The target is a Nudix hydrolase domain-containing protein from the Haloferacaceae, a family of salt-loving archaea. Its binding site spans strands, loops and helices, and mixes hydrophobic side chains with many charged ones.

Target sequence, possibly one domain of the full protein: MERQMGAPPGIDGEWTVDNDGVVRRRNRRDLDSETFDRLASRIRNGLDWGVAGLCERDGAVLLVRQDGKWVLPGGGVEAGESKTEALVREMREETGLDATVGSLLVVTEQTFTHGDDHATFHFAIYDTAVAGDLTDDPGLEDEAIADVSWFETLPADTLDRGLIRFLRGR

The starting design was a helical minibinder of 74 residues: MLSPAGREVLRSIIWEMNFFKLDKEEMRSLVRSTLKYEFGSDEDEIEEVLDEVDPEEKEELLRILAELMDEDDE

Backbone model:
Amino acid sequence: MERQMGAPPGIDGEWTVDNDGVVRRRNRRDLDSETFDRLASRIRNGLDWGVAGLCERDGAVLLVRQDGKWVLPGGGVEAGESKTEALVREMREETGLDATVGSLLVVTEQTFTHGDDHATFHFAIYDTAVAGDLTDDPGLEDEAIADVSWFETLPADTLDRGLIRFLRGR
Amino acid sequence: MLSPAGREVLRSIIWEMNFFKLDKEEMRSLVRSTLKYEFGSDEDEIEEVLDEVDPEEKEELLRILAELMDEDDE
Repeated sequence: MERQMGAPPGIDGEWTVDNDGVVRRRNRRDLDSETFDRLASRIRNGLDWGVAGLCERDGAVLLVRQDGKWVLPGGGVEAGESKTEALVREMREETGLDATVGSLLVVTEQTFTHGDDHATFHFAIYDTAVAGDLTDDPGLEDEAIADVSWFETLPADTLDRGLIRFLRGR
Repeated sequence: MLSPAGREVLRSIIWEMNFFKLDKEEMRSLVRSTLKYEFGSDEDEIEEVLDEVDPEEKEELLRILAELMDEDDE
């Protein structure tokens, strides 16, 4: 079924779509020792997975305004959480909505290397359903989120805009 | 505002910039490493691009990067 769609747009790196339809993106970057040590330390000290949800409802996608752009709701997986638990928590914190996490859609792997050493960060996007309306606001806890909205047409300043369009068109 | 080399390096590292919450020195190091190893830039070009990409303007840089990704989709 994937033969009729264009290749997923994105950053330079290796792309595959597996037999279950999961998009897998892999990037490797060789770094000097000081940069590698900083990034690898963050990954090894508990931030090796992030998650986000692709929420579609009535032909629109739920996005949050963060750091001057629109992104899928999500965040890092914390110690003691599953990826599903993290996504439910992040959805509540960023949008106030209750999420039901569905199938895996995308896994991105970013591997940093220096010499024979390496560290890999992983980021997963899940098909996600949400209950409730944005007017049901239980109090947003994260002031870094400047706005939350549904978009039928994705704004131009949407991170991964092309990938999201690809996923919607399947 | 950004040179062609500046735009291309930012396009190359958009995931790292977005997902790692880079501090100023991490961003400068990543830009330098990418220009040297992926684009073959000499030190003069590297320093010129580093002057263009100001980590303290992170929000504006991420907005520009999102727009660059949209241009590639068109």

All structures and binding outcomes here were predicted by computer, and none was measured at the bench. Each mutant was built on, and compared with, the best design up to that point, called the baseline. Edits always refer to binder residues.

## Mutant 1: F20N

With F20N in place, the target was predicted to be engaged far less well than by the baseline. The binder's F20, in helix 1, had packed against target R42, I43, F112 and F121, with a backbone hydrogen bond to R42. The mutant could not be placed reliably, probably because a small, polar asparagine cannot fill that largely hydrophobic patch.

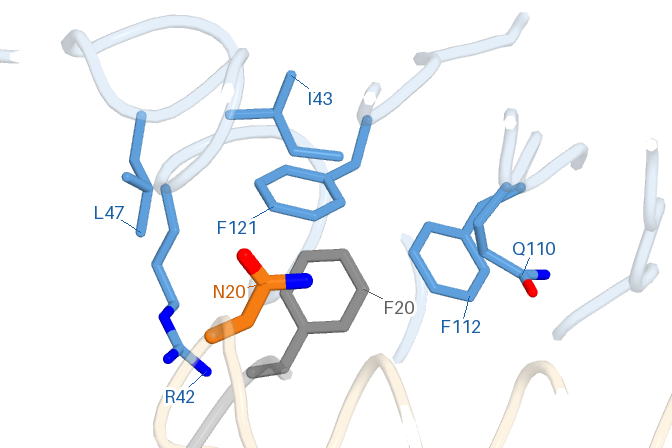
F20N overlaid on the earlier pose near target R42, I43, F112 and F121, with the old side chain gray, the new one orange and target residues blue. In every panel, a dashed line is a polar contact in that particular model; the description keeps to bonds found in a majority of the models.

## Mutant 2: E26K

The binder carrying E26K fell far short of the baseline in predicted binding. Its E26, in helix 2, had formed a salt bridge with target R42 and rested against R38. No dependable pose emerged with lysine, whose positive charge would likely be repelled by both arginines.

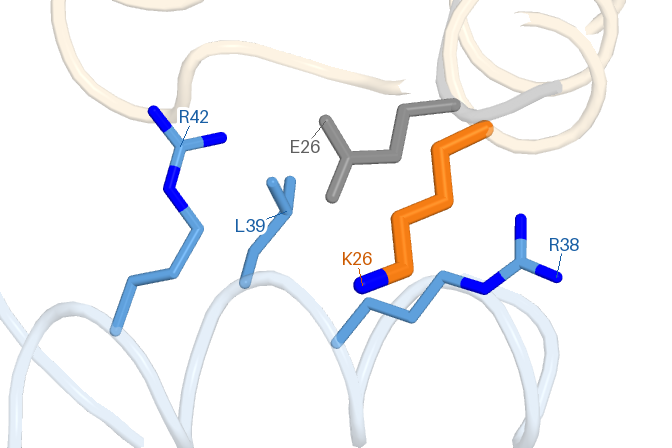
E26K overlaid on the earlier pose, with target R38, L39 and R42.

## Mutant 3: W15T/E38K/D73Q

Predicted binding strength for W15T/E38K/D73Q was lower than for the baseline. In helix 1, tryptophan had covered target I11, R25 and T108, whereas threonine hydrogen-bonded to R25 and touched F121. In helix 2, K38 bridged to target D12, but put a positive charge near target R29, the glutamate's former salt-bridge partner. The binder's Q73 kept a contact with target P9 and added G162. Either the lost ring or the repulsion could have been responsible.

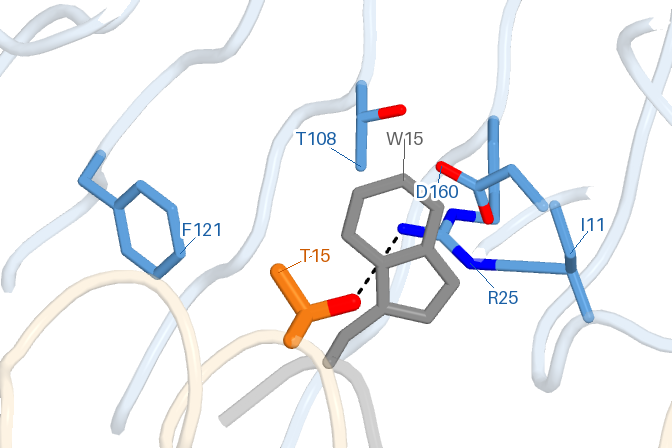
W15T among target I11, R25, T108, F121 and D160.

## Mutant 4: N18S/E38Q/A66V/D70S

The N18S/E38Q/A66V/D70S mutant was predicted to be better able to bind the target. In helix 4, valine extended alanine's contact with target D157 to T158 and L159. Nearby, S70 gave up a salt bridge with target R161 but hydrogen-bonded to the backbone of target A156.

The binder's Q38 held target R29 by a hydrogen bond instead of a salt bridge, while S18 lost asparagine's hydrogen bond to target K69. Closer packing along helix 4 may have outweighed these losses, though no edit was tested alone. All four entered the baseline.

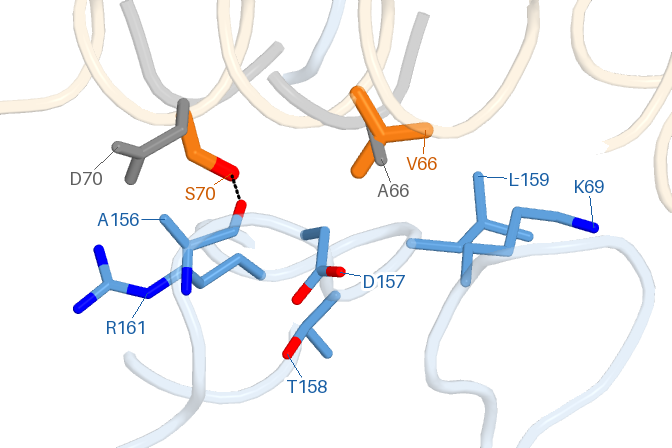
A66V and D70S beside target K69, A156, D157, T158, L159 and R161.

## Mutant 5: K21G/S29N/Y37Q/E59D

Where K21G/S29N/Y37Q/E59D was made, predicted affinity dropped steeply. The binder's K21, in a loop, had made a backbone hydrogen bond to target R42. In helix 2, S29 had hydrogen-bonded to target T35 and Y37 had lain on L31 and D32, while E59 in helix 4 had touched target D67 and G68. Without a reliable new pose, the damage could not be traced to one edit.

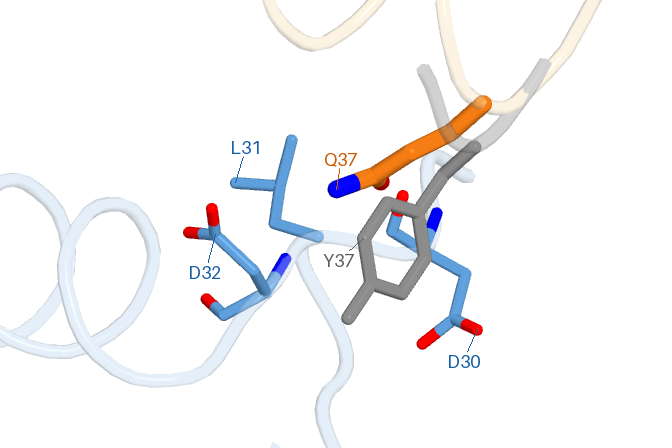
Y37Q overlaid on the earlier pose, with target D30, L31 and D32.

## Mutant 6: E26T/Y37F/E59Y

Carrying E26T/Y37F/E59Y, the modelled complex appeared less stable than the baseline. Threonine traded the salt bridge with target R42 for a hydrogen bond to R38. Phenylalanine, lacking only tyrosine's hydroxyl, no longer stayed on target L31 and D32. The binder's Y59 still packed on target D67 and G68 and removed a like-charge pairing with D67, but any benefit was apparently outweighed by the helix 2 losses.

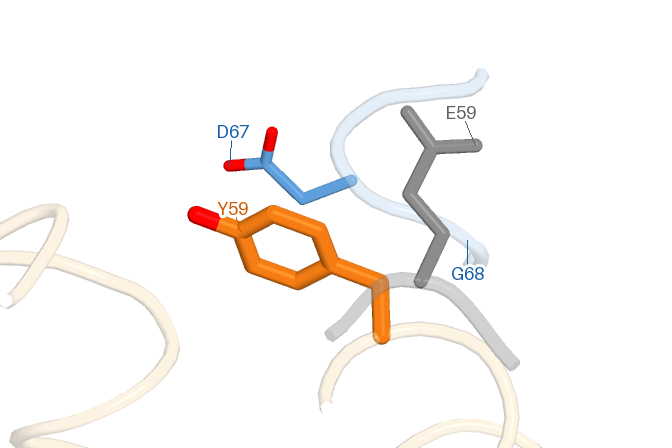
E59Y next to target D67 and G68.

## Mutant 7: S29M

With S29M in place, the target was predicted to be engaged better than by the baseline. Serine had offered a hydrogen bond to target T35, whereas the longer methionine lay across E34, T35 and R38 of that target helix. The binder's D23 and E26 also gained salt bridges to target R38. Covering this surface seemed worth more than the hydrogen bond, and S29M was carried forward.

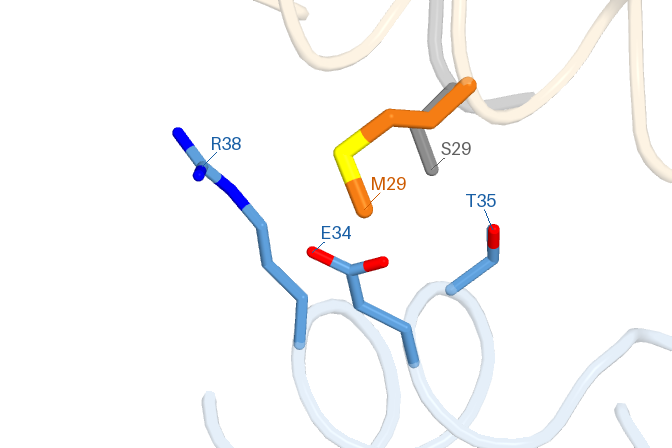
S29M against target E34, T35 and R38.

## Mutant 8: R11Y/F19G/S33G/Y37F

The binder carrying R11Y/F19G/S33G/Y37F greatly underperformed the baseline in predicted binding. Its F19 had packed on target F123 and L159, S33 had hydrogen-bonded to target D32, and Y37 had rested on target L31 and D32. The binder's R11 had no lasting partner. No trustworthy pose was found, plausibly because the glycines both removed contacting side chains and loosened helices 1 and 2.

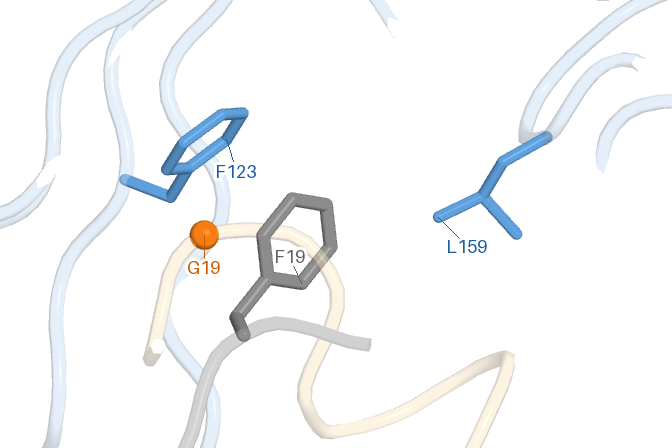
F19G with target F123 and L159.

## Mutant 9: S18H/L62M/M69Q

Predicted binding strength for S18H/L62M/M69Q was higher than for the baseline. Serine had only grazed the target, but histidine hydrogen-bonded to its K69 and packed on K69, V71 and L159. In helix 4, glutamine replaced a barely engaged methionine and hydrogen-bonded to target D12 and D160, while the contact at position 62 moved from target K69 to G68.

Larger or better-matched polar groups may have put two underused positions to work, although the credit could not be divided. All three edits joined the baseline.

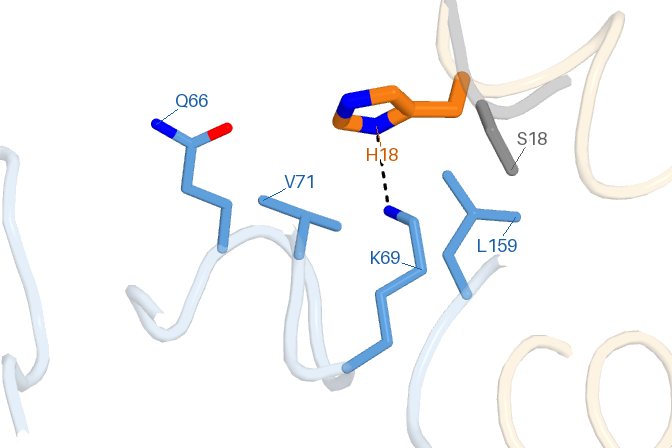
S18H among target Q66, K69, V71 and L159.

## Mutant 10: D73Q

D73Q was predicted to leave the binder about as able to bind as before. Near the end of helix 4, aspartate had merely brushed target residues such as P9 and R161, and glutamine found no steady partner. Little seemed to be at stake here, and the baseline was kept.

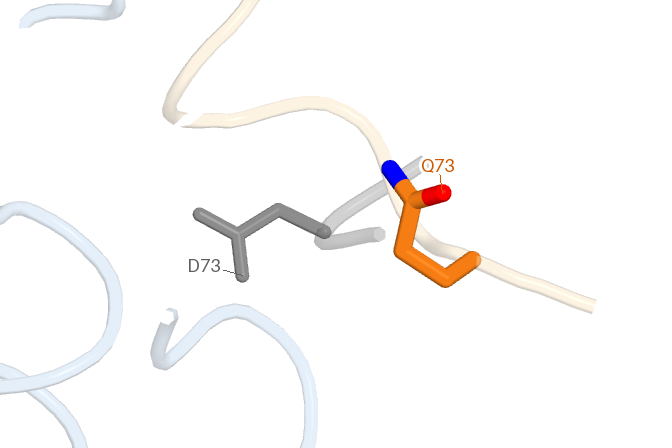
D73Q with the old binder overlaid on the new pose and no target residue close enough to draw.

## Mutant 11: I14A/Y37Q/D73Q

Where I14A/Y37Q/D73Q was made, predicted affinity fell sharply. In helix 1, isoleucine had packed on target K69 and L159, and alanine scarcely reached L159. Tyrosine had by now spread over target D30, L31, D32 and H114, while glutamine only skimmed D30. The binder's Q73 touched target P9 and G162. Since D73Q alone had been neutral, the two shrunken side chains were the likelier causes.

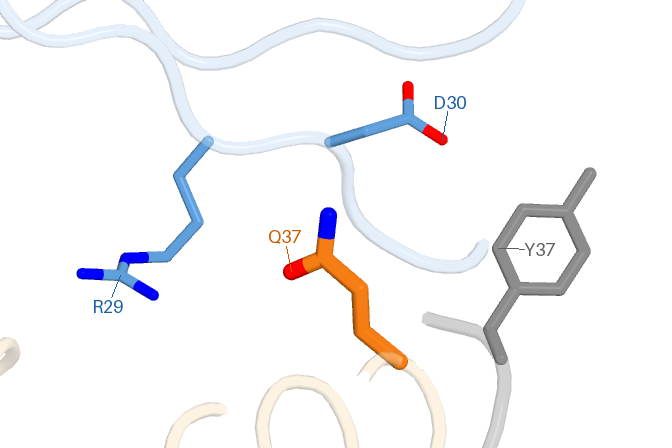
Y37Q near target R29 and D30, with the old binder overlaid on the new pose.

## Mutant 12: M1H

Carrying M1H, the modelled complex appeared about as stable as the baseline. Neither residue at the binder's N-terminus made lasting contact with the target, which probably explained the indifference. The edit was not kept.

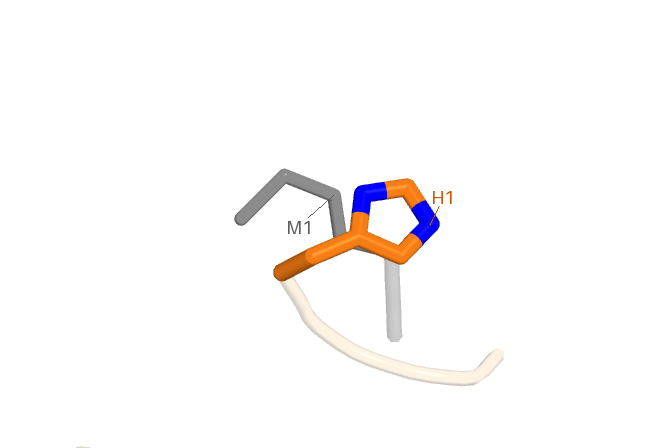
M1H, with no target residue close enough to draw.

## Mutant 13: I13V/Y37Q/Q38S

With I13V/Y37Q/Q38S in place, predicted engagement was far poorer than for the baseline. Both residues at position 13 barely met target R29. The binder's Q37 retained target D30, L31 and D32 but lost H114, and the short S38 lost glutamine's hydrogen bond to the backbone of target D30. Together, these changes probably loosened helix 2's hold.

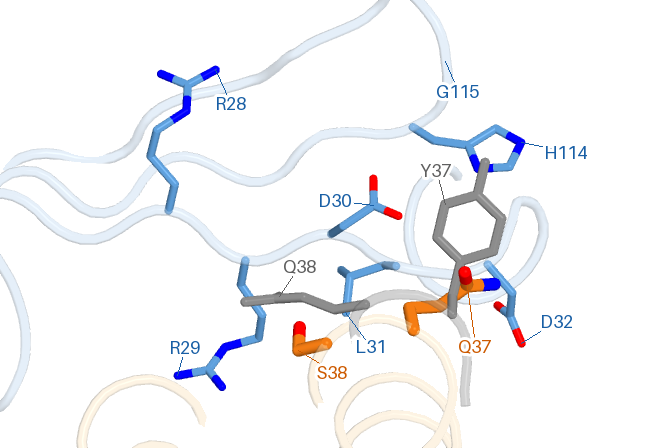
Y37Q and Q38S beside target R28 to D32, H114 and G115.

## Mutant 14: Q38R

The binder carrying Q38R did far worse than the baseline in predicted binding. Glutamine had packed on target D30 and hydrogen-bonded to its backbone, but arginine only grazed target R28. The binder's V9 and E16 also lost contacts with target R29. A long, positive side chain seemed ill suited beside two target arginines, echoing the lysine in mutant 3.

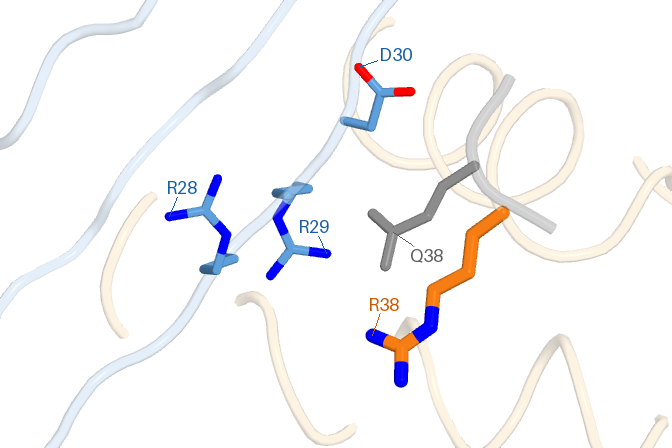
Q38R near target R28, R29 and D30.

## Mutant 15: E16I/Y37Q/P55G

Predicted binding strength for E16I/Y37Q/P55G was below the baseline's. In helix 1, isoleucine packed on target R29, Q110 and F112, but could not reproduce glutamate's salt bridge to R29 or hydrogen bond to Q110. The binder's Q37 kept only target L31, and loop position 55 stayed out of contact. Either the lost polar bonds or the lost ring could explain the decline.

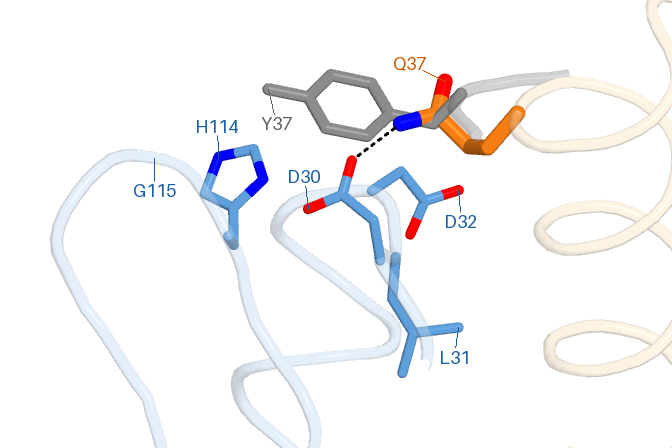
Y37Q with target D30, L31, D32, H114 and G115.

## Mutant 16: A5L/R11A/D73Q

A5L/R11A/D73Q was predicted to leave the binder much less able to bind. In helix 1, position 5 remained out of contact, and alanine lost arginine's packing on target D12. The binder's Q73 touched target P9, while its I14 came away from target K69 and L159. Helix 1 may have shifted, but the edited residues' contacts hardly explained so large a drop.

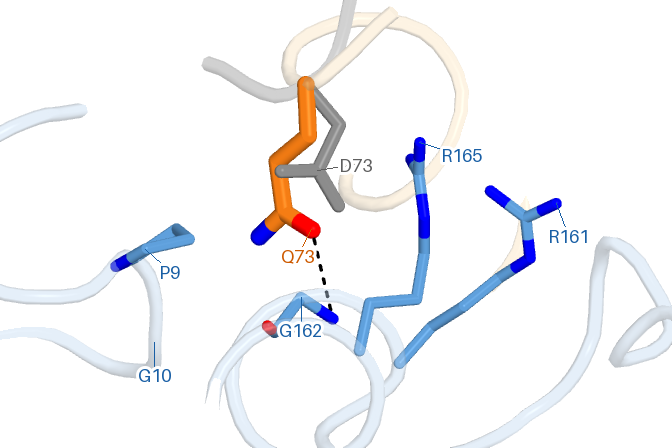
D73Q near target P9, G10, R161, G162 and R165.

## Mutant 17: Y37Q/L61I/D73Q

Where Y37Q/L61I/D73Q was made, predicted affinity slid a long way. Glutamine at 37 again held only target L31, giving up D30, D32 and H114. Position 61 in helix 4 had no steady target contact before or after, and Q73 just brushed target R161. Losing the tyrosine was the likeliest cause, though an effect of L61I on the binder's fold remained possible.

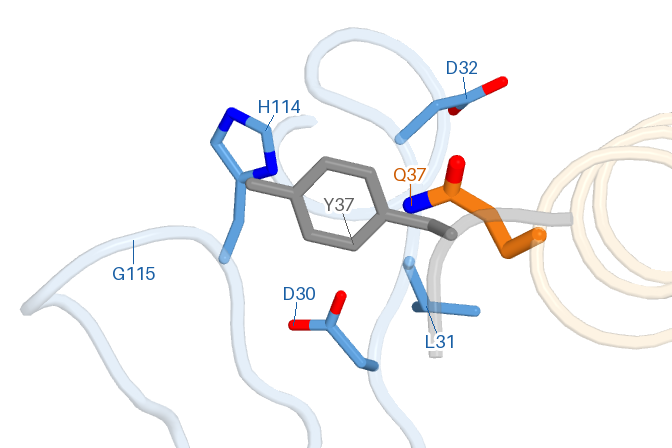
Y37Q alongside target D30, L31, D32, H114 and G115.

## Mutant 18: Y37M

Carrying Y37M, the modelled complex appeared far less stable than the baseline. Methionine kept target D30 and L31 but lost D32 and H114, and several helix 1 contacts rearranged. This single edit showed that hydrophobic bulk was not enough. With phenylalanine also losing contact in mutant 6, both tyrosine's ring and its hydroxyl may have mattered.

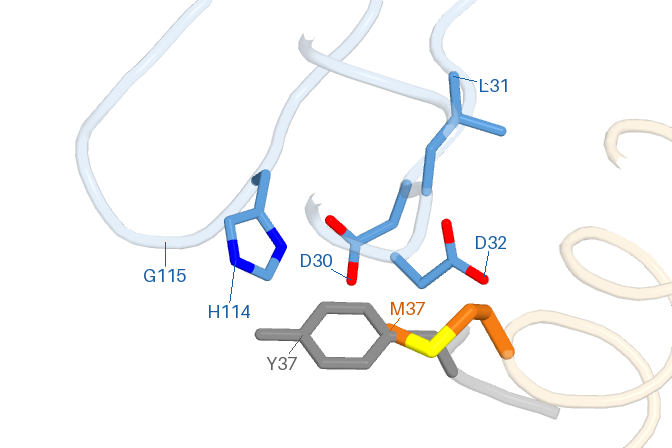
Y37M with target D30, L31, D32, H114 and G115.

## What the target wants

The best design was mutant 9, predicted to bind far better than the start. It carried N18H/S29M/E38Q/L62M/A66V/M69Q/D70S.

Final sequence: MLSPAGREVLRSIIWEMHFFKLDKEEMRMLVRSTLKYQFGSDEDEIEEVLDEVDPEEKEELMRILVELQSEDDE

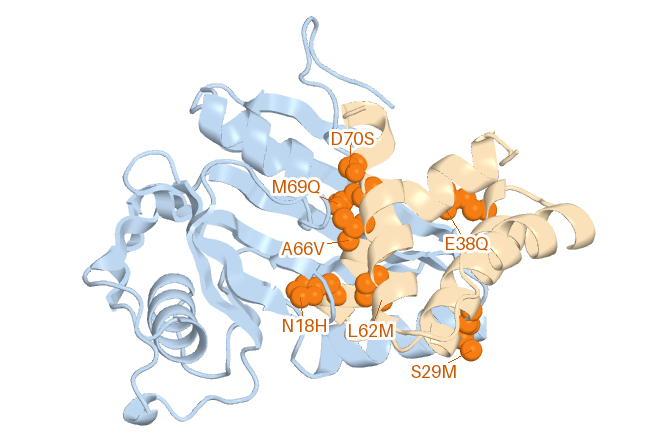
The whole final complex, with the target pale blue, the binder pale orange and side chains that differ from the start as orange spheres.

The predictions favor an aromatic center in helix 1, with the binder's W15, F19 and F20 covering target F112, F121, F123 and L159. Of these, only F20 was tested alone. Around them, the favored design sets I14 and H18 against target K69, and an acidic E16 against target R29.

In helix 2, they favor an acid at 26 for target R42, a long hydrophobic side chain at 29 over target T35 and R38, tyrosine at 37 across target D30 to D32 and H114, and a neutral glutamine at 38 for the backbone of target D30. In helix 4, with evidence only from combined edits, they favor valine at 66 near target D157 and glutamine at 69 for target D12 and D160.

The predictions argue against positive charge at 26 or 38, shrinking the helix 1 aromatics, and replacing Y37, since every mutant that did so fared worse. Positions 1 and 73 tolerated the edits tried, with no predicted gain.